An exposed β-strand poses a double problem for a binder: its backbone needs hydrogen-bond partners, while its side chains mix greasy surfaces with charges that are costly to bury. Such a strand, flanked by loops and helices, forms the site considered here on the molybdopterin synthase sulfur carrier subunit from Thermodesulfobacteriota.

The target sequence is: MGLLFMALKVFLSSTLRKYYPGYESSAGIDFHLEEGTSVAALLRNLKIPQKWVKIVMVDGVNAAFDHPLEGNERVAFFPPVGGG

The starting binder is a nanobody: QVQLVESGGGLVQTGGSLRLSCAASGRTDRIKSMGWFRQAPGKEREFVSSIILGIDRTFYANSVKGRFTISRDNAKNTVYLQMNSLKAEDTAVYYCAAARRILVNGPLPELYDYWGQGTQVTVSS

In silico complex, binder last:
């Protein structure tokens, strides 16, 4: 029962890491969210502008910004190619 | 190894204020988040407040929003909990906690790596 509410892990690539000084790729960011929260809402709560996110991976699978999260996933965000 | 030492607890009347301090010592360079939890007799340990060090982003349990403020000392690895408008239900042992991970809204005790011994806060009429 205590393992059902594991924190969501967020991983940031490249320039997105600037939003969280001290970010370490081995650990990522632990985030506790309510079930059903969308990827877009996750970005708002992380205070990362959605316009700087090109690719979203949820448990290794590409996902849309309106994808609902359960709260235990590994979510990776990647910026646009070319440093933008 | 990190040691956390709380101070500032005590007896205070309803409506009063207290300021708790938590000093972190040891290998503190890897601490990314700190927080406060509390436990009343016979109850589960509950989240009070937390802060992401470096960016100073803060989070609060609904029961303390507007009354409690978490802050930090930029020069030291010390966090504070300013508790205003205290109520009887705030009576508890308050624990400082620290994590080596960035915790965004980190209400779960199992996410924290280090814990203090606790300081008693008693609110009476």
């Amino acid at each position: 029962m205590g393992l059902l509410f594991m924190a969501l892990k967020v991983f940031l690539s490249s320039t997105l890491r600037k939003y969280y000084p001290g970010y370490e790729s081995s650990a990522g960011i632990d985030f506790h969210l309510e079930e059903g929260t969308s990827v877009a809402a996750l970005l708002r709560n992380l205070k990362i502008p959605q316009k700087w996110v090109k690719i979203v991976m949820v448990d290794g699978v590409n996902a849309a910004f309106d994808h609902p999260l359960e709260g235990n996933e590994r979510v990776a965000f990647f910026p646009p190619v070319g440093g933008g | 190894q990190v040691q956390l030492v709380e101070s500032g607890g005590g007896l205070v009347q309803t409506g009063g204020s207290l300021r708790l301090s938590c000093a972190a010592s040891g290998r503190t360079d890897r601490i990314k988040s700190m927080g406060w939890f509390r436990q009343a007799p016979g109850k589960e340990r509950e989240f009070v407040s937390s802060i992401i060090l470096g960016i100073d982003r803060t989070f609060y349990a609904n029961s303390v929003k507007g009354r409690f403020t978490i802050s930090r000392d930029n020069a030291k690895n010390t966090v504070y909990l300013q508790m205003n408008s205290l109520k009887a239900e705030d009576t508890a042992v308050y624990y400082c906690a620290a994590a080596r991970r960035i915790l965004v809204n980190g209400p779960l005790p199992e996410l924290y790596d280090y814990w203090g011994q606790g300081t008693q806060v008693t609110v009476s009429s």

Numbering is sequential along each chain and follows no antibody scheme. No experiment stands behind these structures or binding outcomes; all are predictions.

At the start, the binder's CDR3 residues I102 and V104 pair with the strand backbone at target D30 and H32, while CDR2 lies against target Y20 and P21. Each mutant is compared with the parent, the best design so far.

The K32I+R101Q+P107D mutant is predicted to lose much of its affinity. In the parent, K32 and R101 form salt bridges with target E24 and D30, and P107 rests on target H32. The mutant cannot be placed reliably, but removing positive charges and adding a negative one plausibly suits these acidic partners poorly. The parent stays.

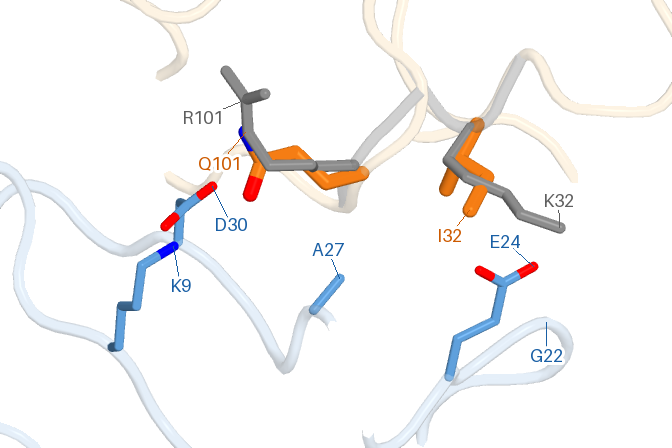
R101Q and K32I laid onto the parent's pose near target K9, E24 and D30, with old side chains gray, new ones orange and target residues blue. Throughout, dashed lines are the polar contacts of just the one model drawn; the text counts only contacts that most of the models share.

Computed against the parent, R101K+L103R+L108M is strongly negative for binding and is dropped. Lysine keeps the charge that pairs with target D30, but the leucines lying against target D30 and H32 give way to more flexible chains. No dependable pose emerges, so extra positive charge near the aspartate appears insufficient.

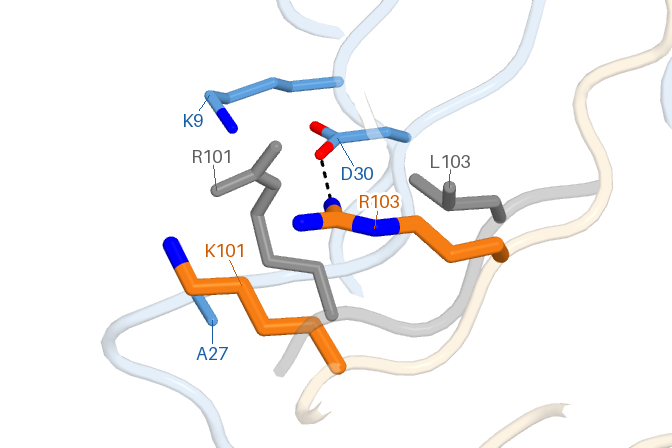
R101K and L103R beside target K9, A27 and D30.

I102T+L103I+P107Y yields a binder expected to grip far less firmly, and it is set aside. The parent's I102 nestles against target Y20 and I29, where threonine would put a hydroxyl among nonpolar surfaces. With the mutant's position uncertain, disturbed packing at target D30 or H32 could also be responsible.

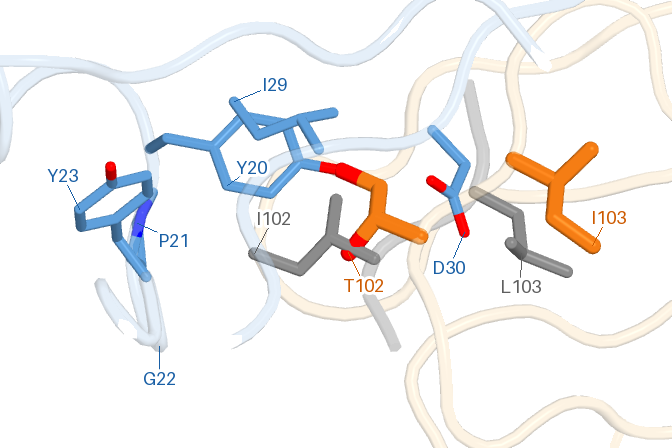
I102T and L103I with target Y20, I29 and D30.

With I55L+N105H, predicted binding goes up. L55 keeps isoleucine's contacts with target Y20 and P21. Binder position 105 trades a hydrogen bond to the backbone of target H32 for packing against target F31, a reasonable partner for an imidazole ring. Either mutation may contribute, and both are carried forward.

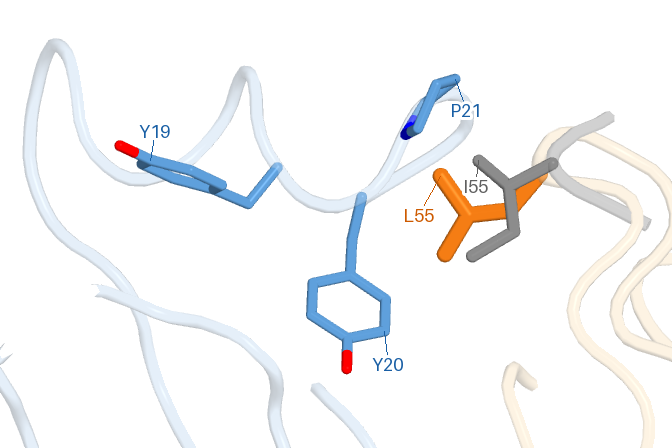
I55L beside target Y19, Y20 and P21.

The modelled outcome of I52P+I102M is a greatly destabilized complex with no trustworthy geometry, so the parent stands. Binder I52 only grazes target Y20, but proline could distort CDR2. Methionine, though hydrophobic, may fit target Y20 and I29 less well than the branched I102.

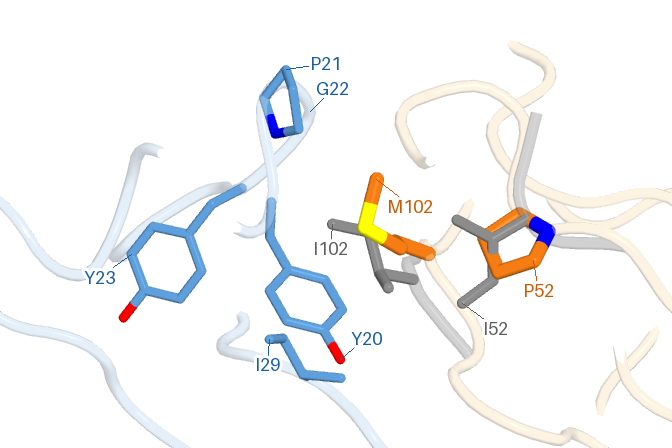
I102M and I52P near target Y20, P21 and I29.

As long as G54P+V104I+G106L+L108R is included, the binder is expected to outbind the parent. P54 settles against target P21, which glycine only brushed. I104 retains its backbone pairing and extends to target I29. L106 covers target A7, D30, F31 and H32, where glycine made no lasting contact. R108 leaves target H32 but hydrogen-bonds to the backbone of target F5.

Elsewhere, binder R57 and H105 gain hydrogen bonds to target N45, and H105 meets target H32 as binder P107 leaves it. Fuller coverage of the strand is a likely benefit, though no mutation is isolated. This mutant becomes the parent.

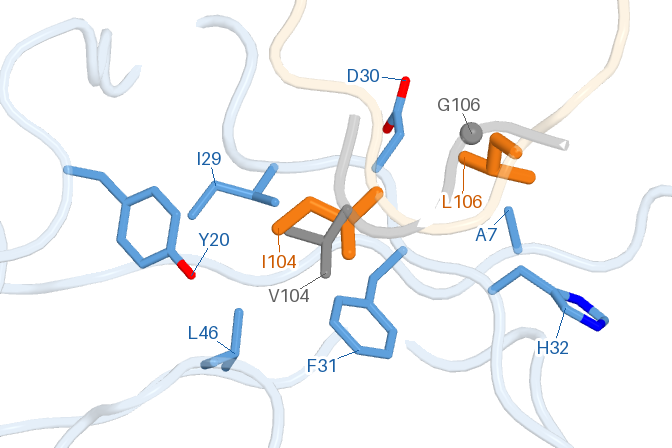
V104I and G106L among target A7, Y20, I29, D30, F31 and H32.

The I104G+L106N+R108F mutant is predicted to lose affinity sharply, has no settled pose and is discarded. Glycine removes the side chain lying against target Y20, I29 and F31 and may loosen the paired backbone. Asparagine makes the packing residue at 106 polar, and phenylalanine cannot donate arginine's hydrogen bond to target F5.

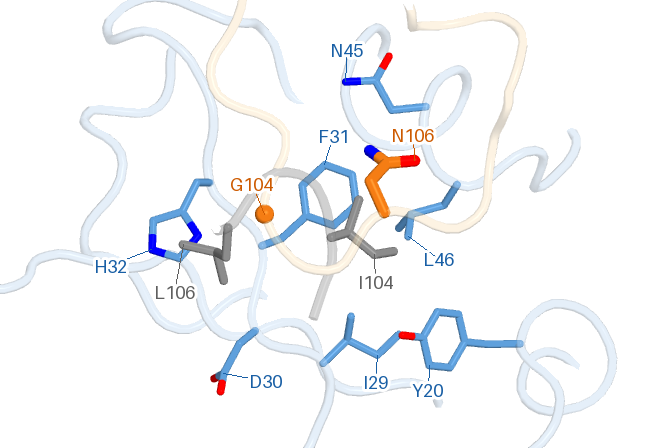
I104G and L106N with target Y20, I29, F31 and H32.

Computed against the parent, S33N+I52L is positive for binding, and both mutations are kept. L52 reaches target Y20, whereas the parent's I52 has no persistent contact; branching farther from the backbone may help. Binder position 33 stays off the target, so any effect there is presumably indirect. Binder K32 loses some packing against target E24.

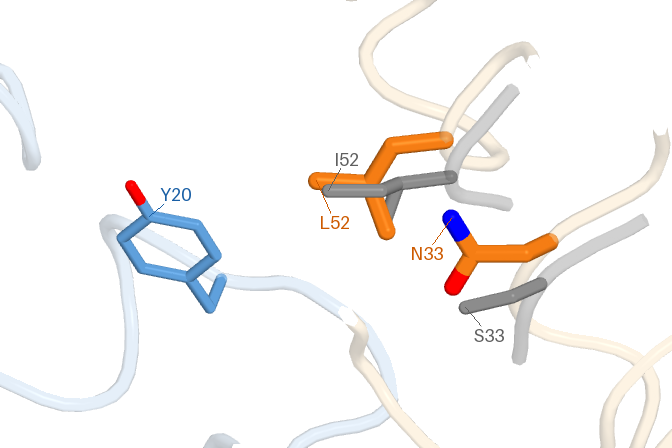
I52L and S33N with target Y20.

R57W+I102P+L103F+P107K yields a binder predicted to hold the target much less firmly, and it is not retained. Tryptophan replaces an arginine that hydrogen-bonds to target N45. Proline lacks an amide hydrogen and could disrupt the pairing of binder position 102 with target D30. Contacts of binder L103 and P107 with target D30 and F5 are also at risk, but no reliable structure separates these effects.

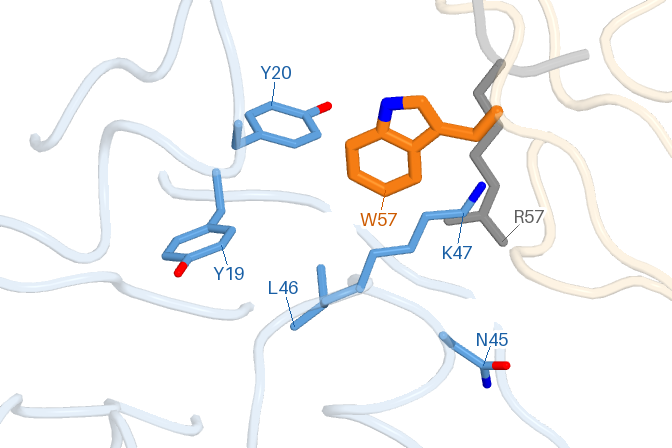
R57W near target N45, L46 and K47.

What happens to modelled binding with L106I+P107L+L111P is that it rises, giving a new parent. I106 keeps target D30, F31 and H32 but gives up target A7. L107 loses proline's contact with target F5, and binder position 111 has no stable contact before or after. The contacts do not explain the gain.

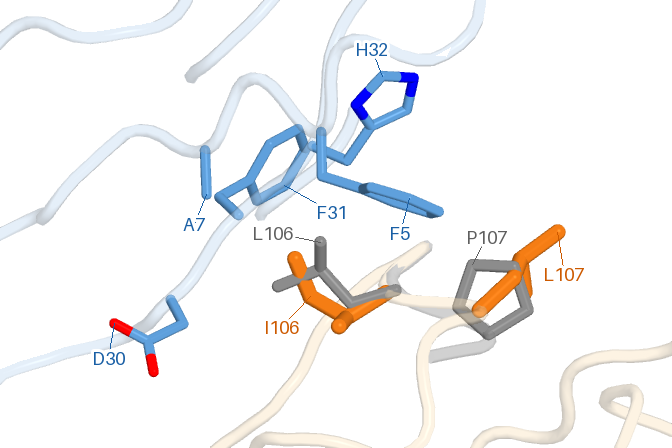
L106I and P107L with target F5, A7, D30, F31 and H32.

The computed outcome of L103Y+R108N is a much less stable complex, with no credible placement of the binder. The parent, which is kept, sets L103 against target D30 and R108 against target F5. Tyrosine may be too bulky for the former contact, or asparagine too short for the latter.

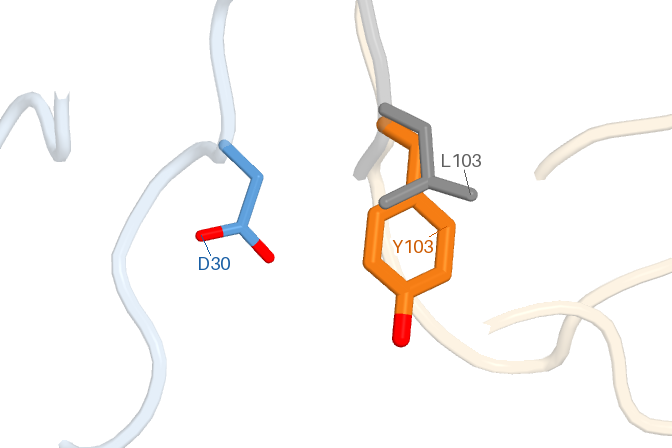
L103Y beside target D30.

As long as it carries L103E+H105Q+I106H+R108T, the binder is predicted to fall far short of the parent, which remains in place. Glutamate would bring a negative charge next to target D30, and the other mutations alter the side chains covering target F31, H32 and F5. Repulsion and poorer packing are only inferences, because the pose is unresolved.

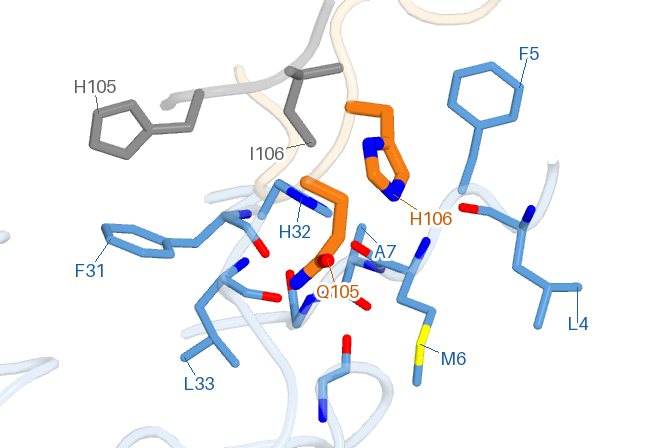
I106H and H105Q laid onto the parent's pose near target A7, F31 and H32.

The H105N+R108L mutant is expected to lose affinity and is not adopted. N105 still touches target H32 but lacks histidine's packing against target F31 and its hydrogen bond to target N45. L108 maintains contact with target F5, which points to binder position 105 as the likelier cause.

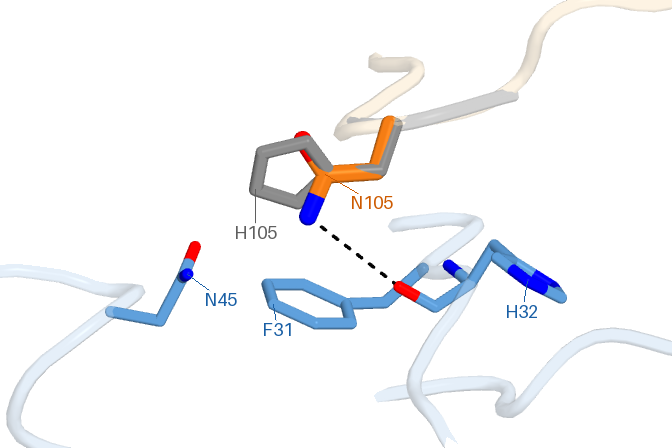
H105N with target F31, H32 and N45.

Computed against the parent, K32F+I102V+L103R is heavily negative for binding and is rejected. Phenylalanine cannot form the salt bridge to target E24, valine offers less surface to target Y20 and I29, and arginine again replaces the leucine at target D30. Without a convincing pose, the loss cannot be apportioned.

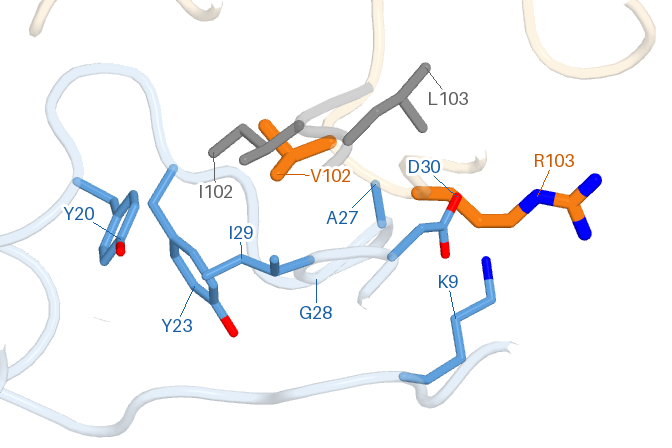
I102V and L103R laid onto the parent's pose near target Y20, I29 and D30.

L52G+R57K+L103S+I106F yields a binder with a far weaker predicted grip and no well-defined position, so the parent continues. Glycine and serine strip away nonpolar surface that meets target Y20 and D30. Lysine may not reproduce arginine's hydrogen bonds to target N45, and phenylalanine may crowd the strand.

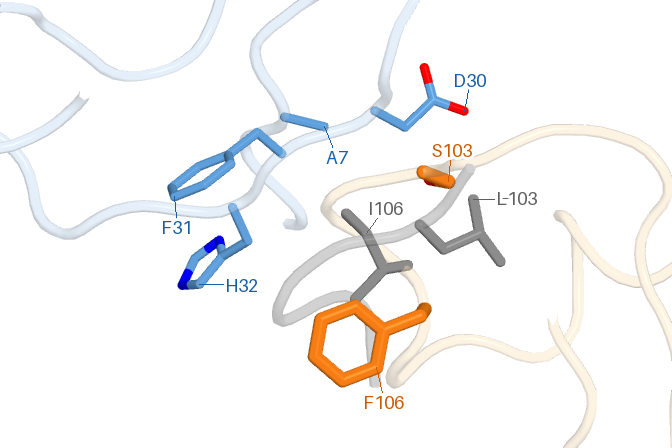
I106F and L103S laid onto the parent's pose near target A7, D30, F31 and H32.

With P54G+L55I+H105N, predicted binding goes down steeply. G54 only skims target P21, while I55 leaves that proline, keeps target Y20, and picks up target L46 and a backbone hydrogen bond to target K47. N105 gives up target F31, H32 and N45 for a glancing contact with target E34. The new contacts apparently fail to repay the losses, and the parent is kept.

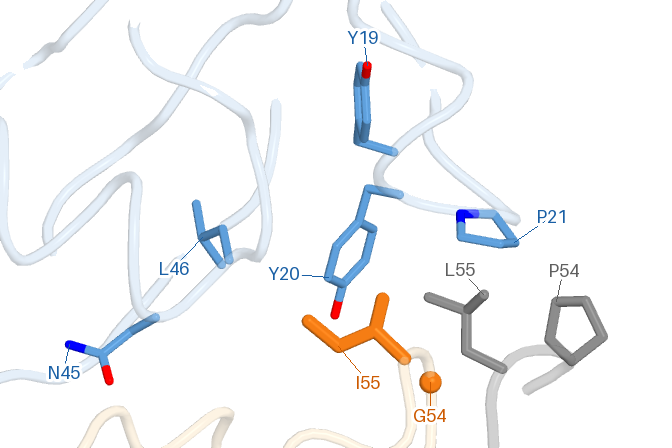
L55I and P54G near target Y20, P21, N45 and L46.

The best design overall carries S33N+I52L+G54P+I55L+V104I+N105H+G106I+P107L+L108R+L111P. It is predicted to bind far better than the starting nanobody, and its interface is modelled with confidence.

Its sequence is: QVQLVESGGGLVQTGGSLRLSCAASGRTDRIKNMGWFRQAPGKEREFVSSILLPLDRTFYANSVKGRFTISRDNAKNTVYLQMNSLKAEDTAVYYCAAARRILIHILRPEPYDYWGQGTQVTVSS

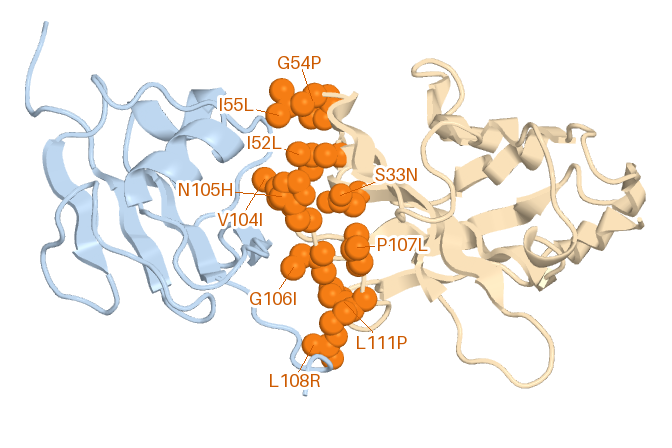
The whole final complex, with the target pale blue, the binder pale orange and side chains that differ from the start as orange spheres.

The predictions favor a CDR3 that pairs with the backbone of target D30 and H32 and covers the neighboring side chains with medium-sized aliphatic residues. Binder I102 and I104 meet target Y20 and I29, L103 lies on target D30, and I106 spans target D30 to H32. Histidine suits binder position 105, where it combines ring packing with a hydrogen bond to target N45.

Around this core, the favored binder places nonpolar L52, P54 and L55 over target Y20 and P21. Its K32 and R101 supply positive charges for target E24 and D30, R57 hydrogen-bonds to target N45, and R108 rests against target F5.

The predictions disfavor removing those salt bridges, putting glycine or proline at the paired positions, and making the aliphatic contacts polar. Every mutant altering binder I102 or L103 fares far worse, even when the substitution is conservative. Each also carries other mutations, so preserving this pair is prudent, although neither residue is shown to be essential on its own.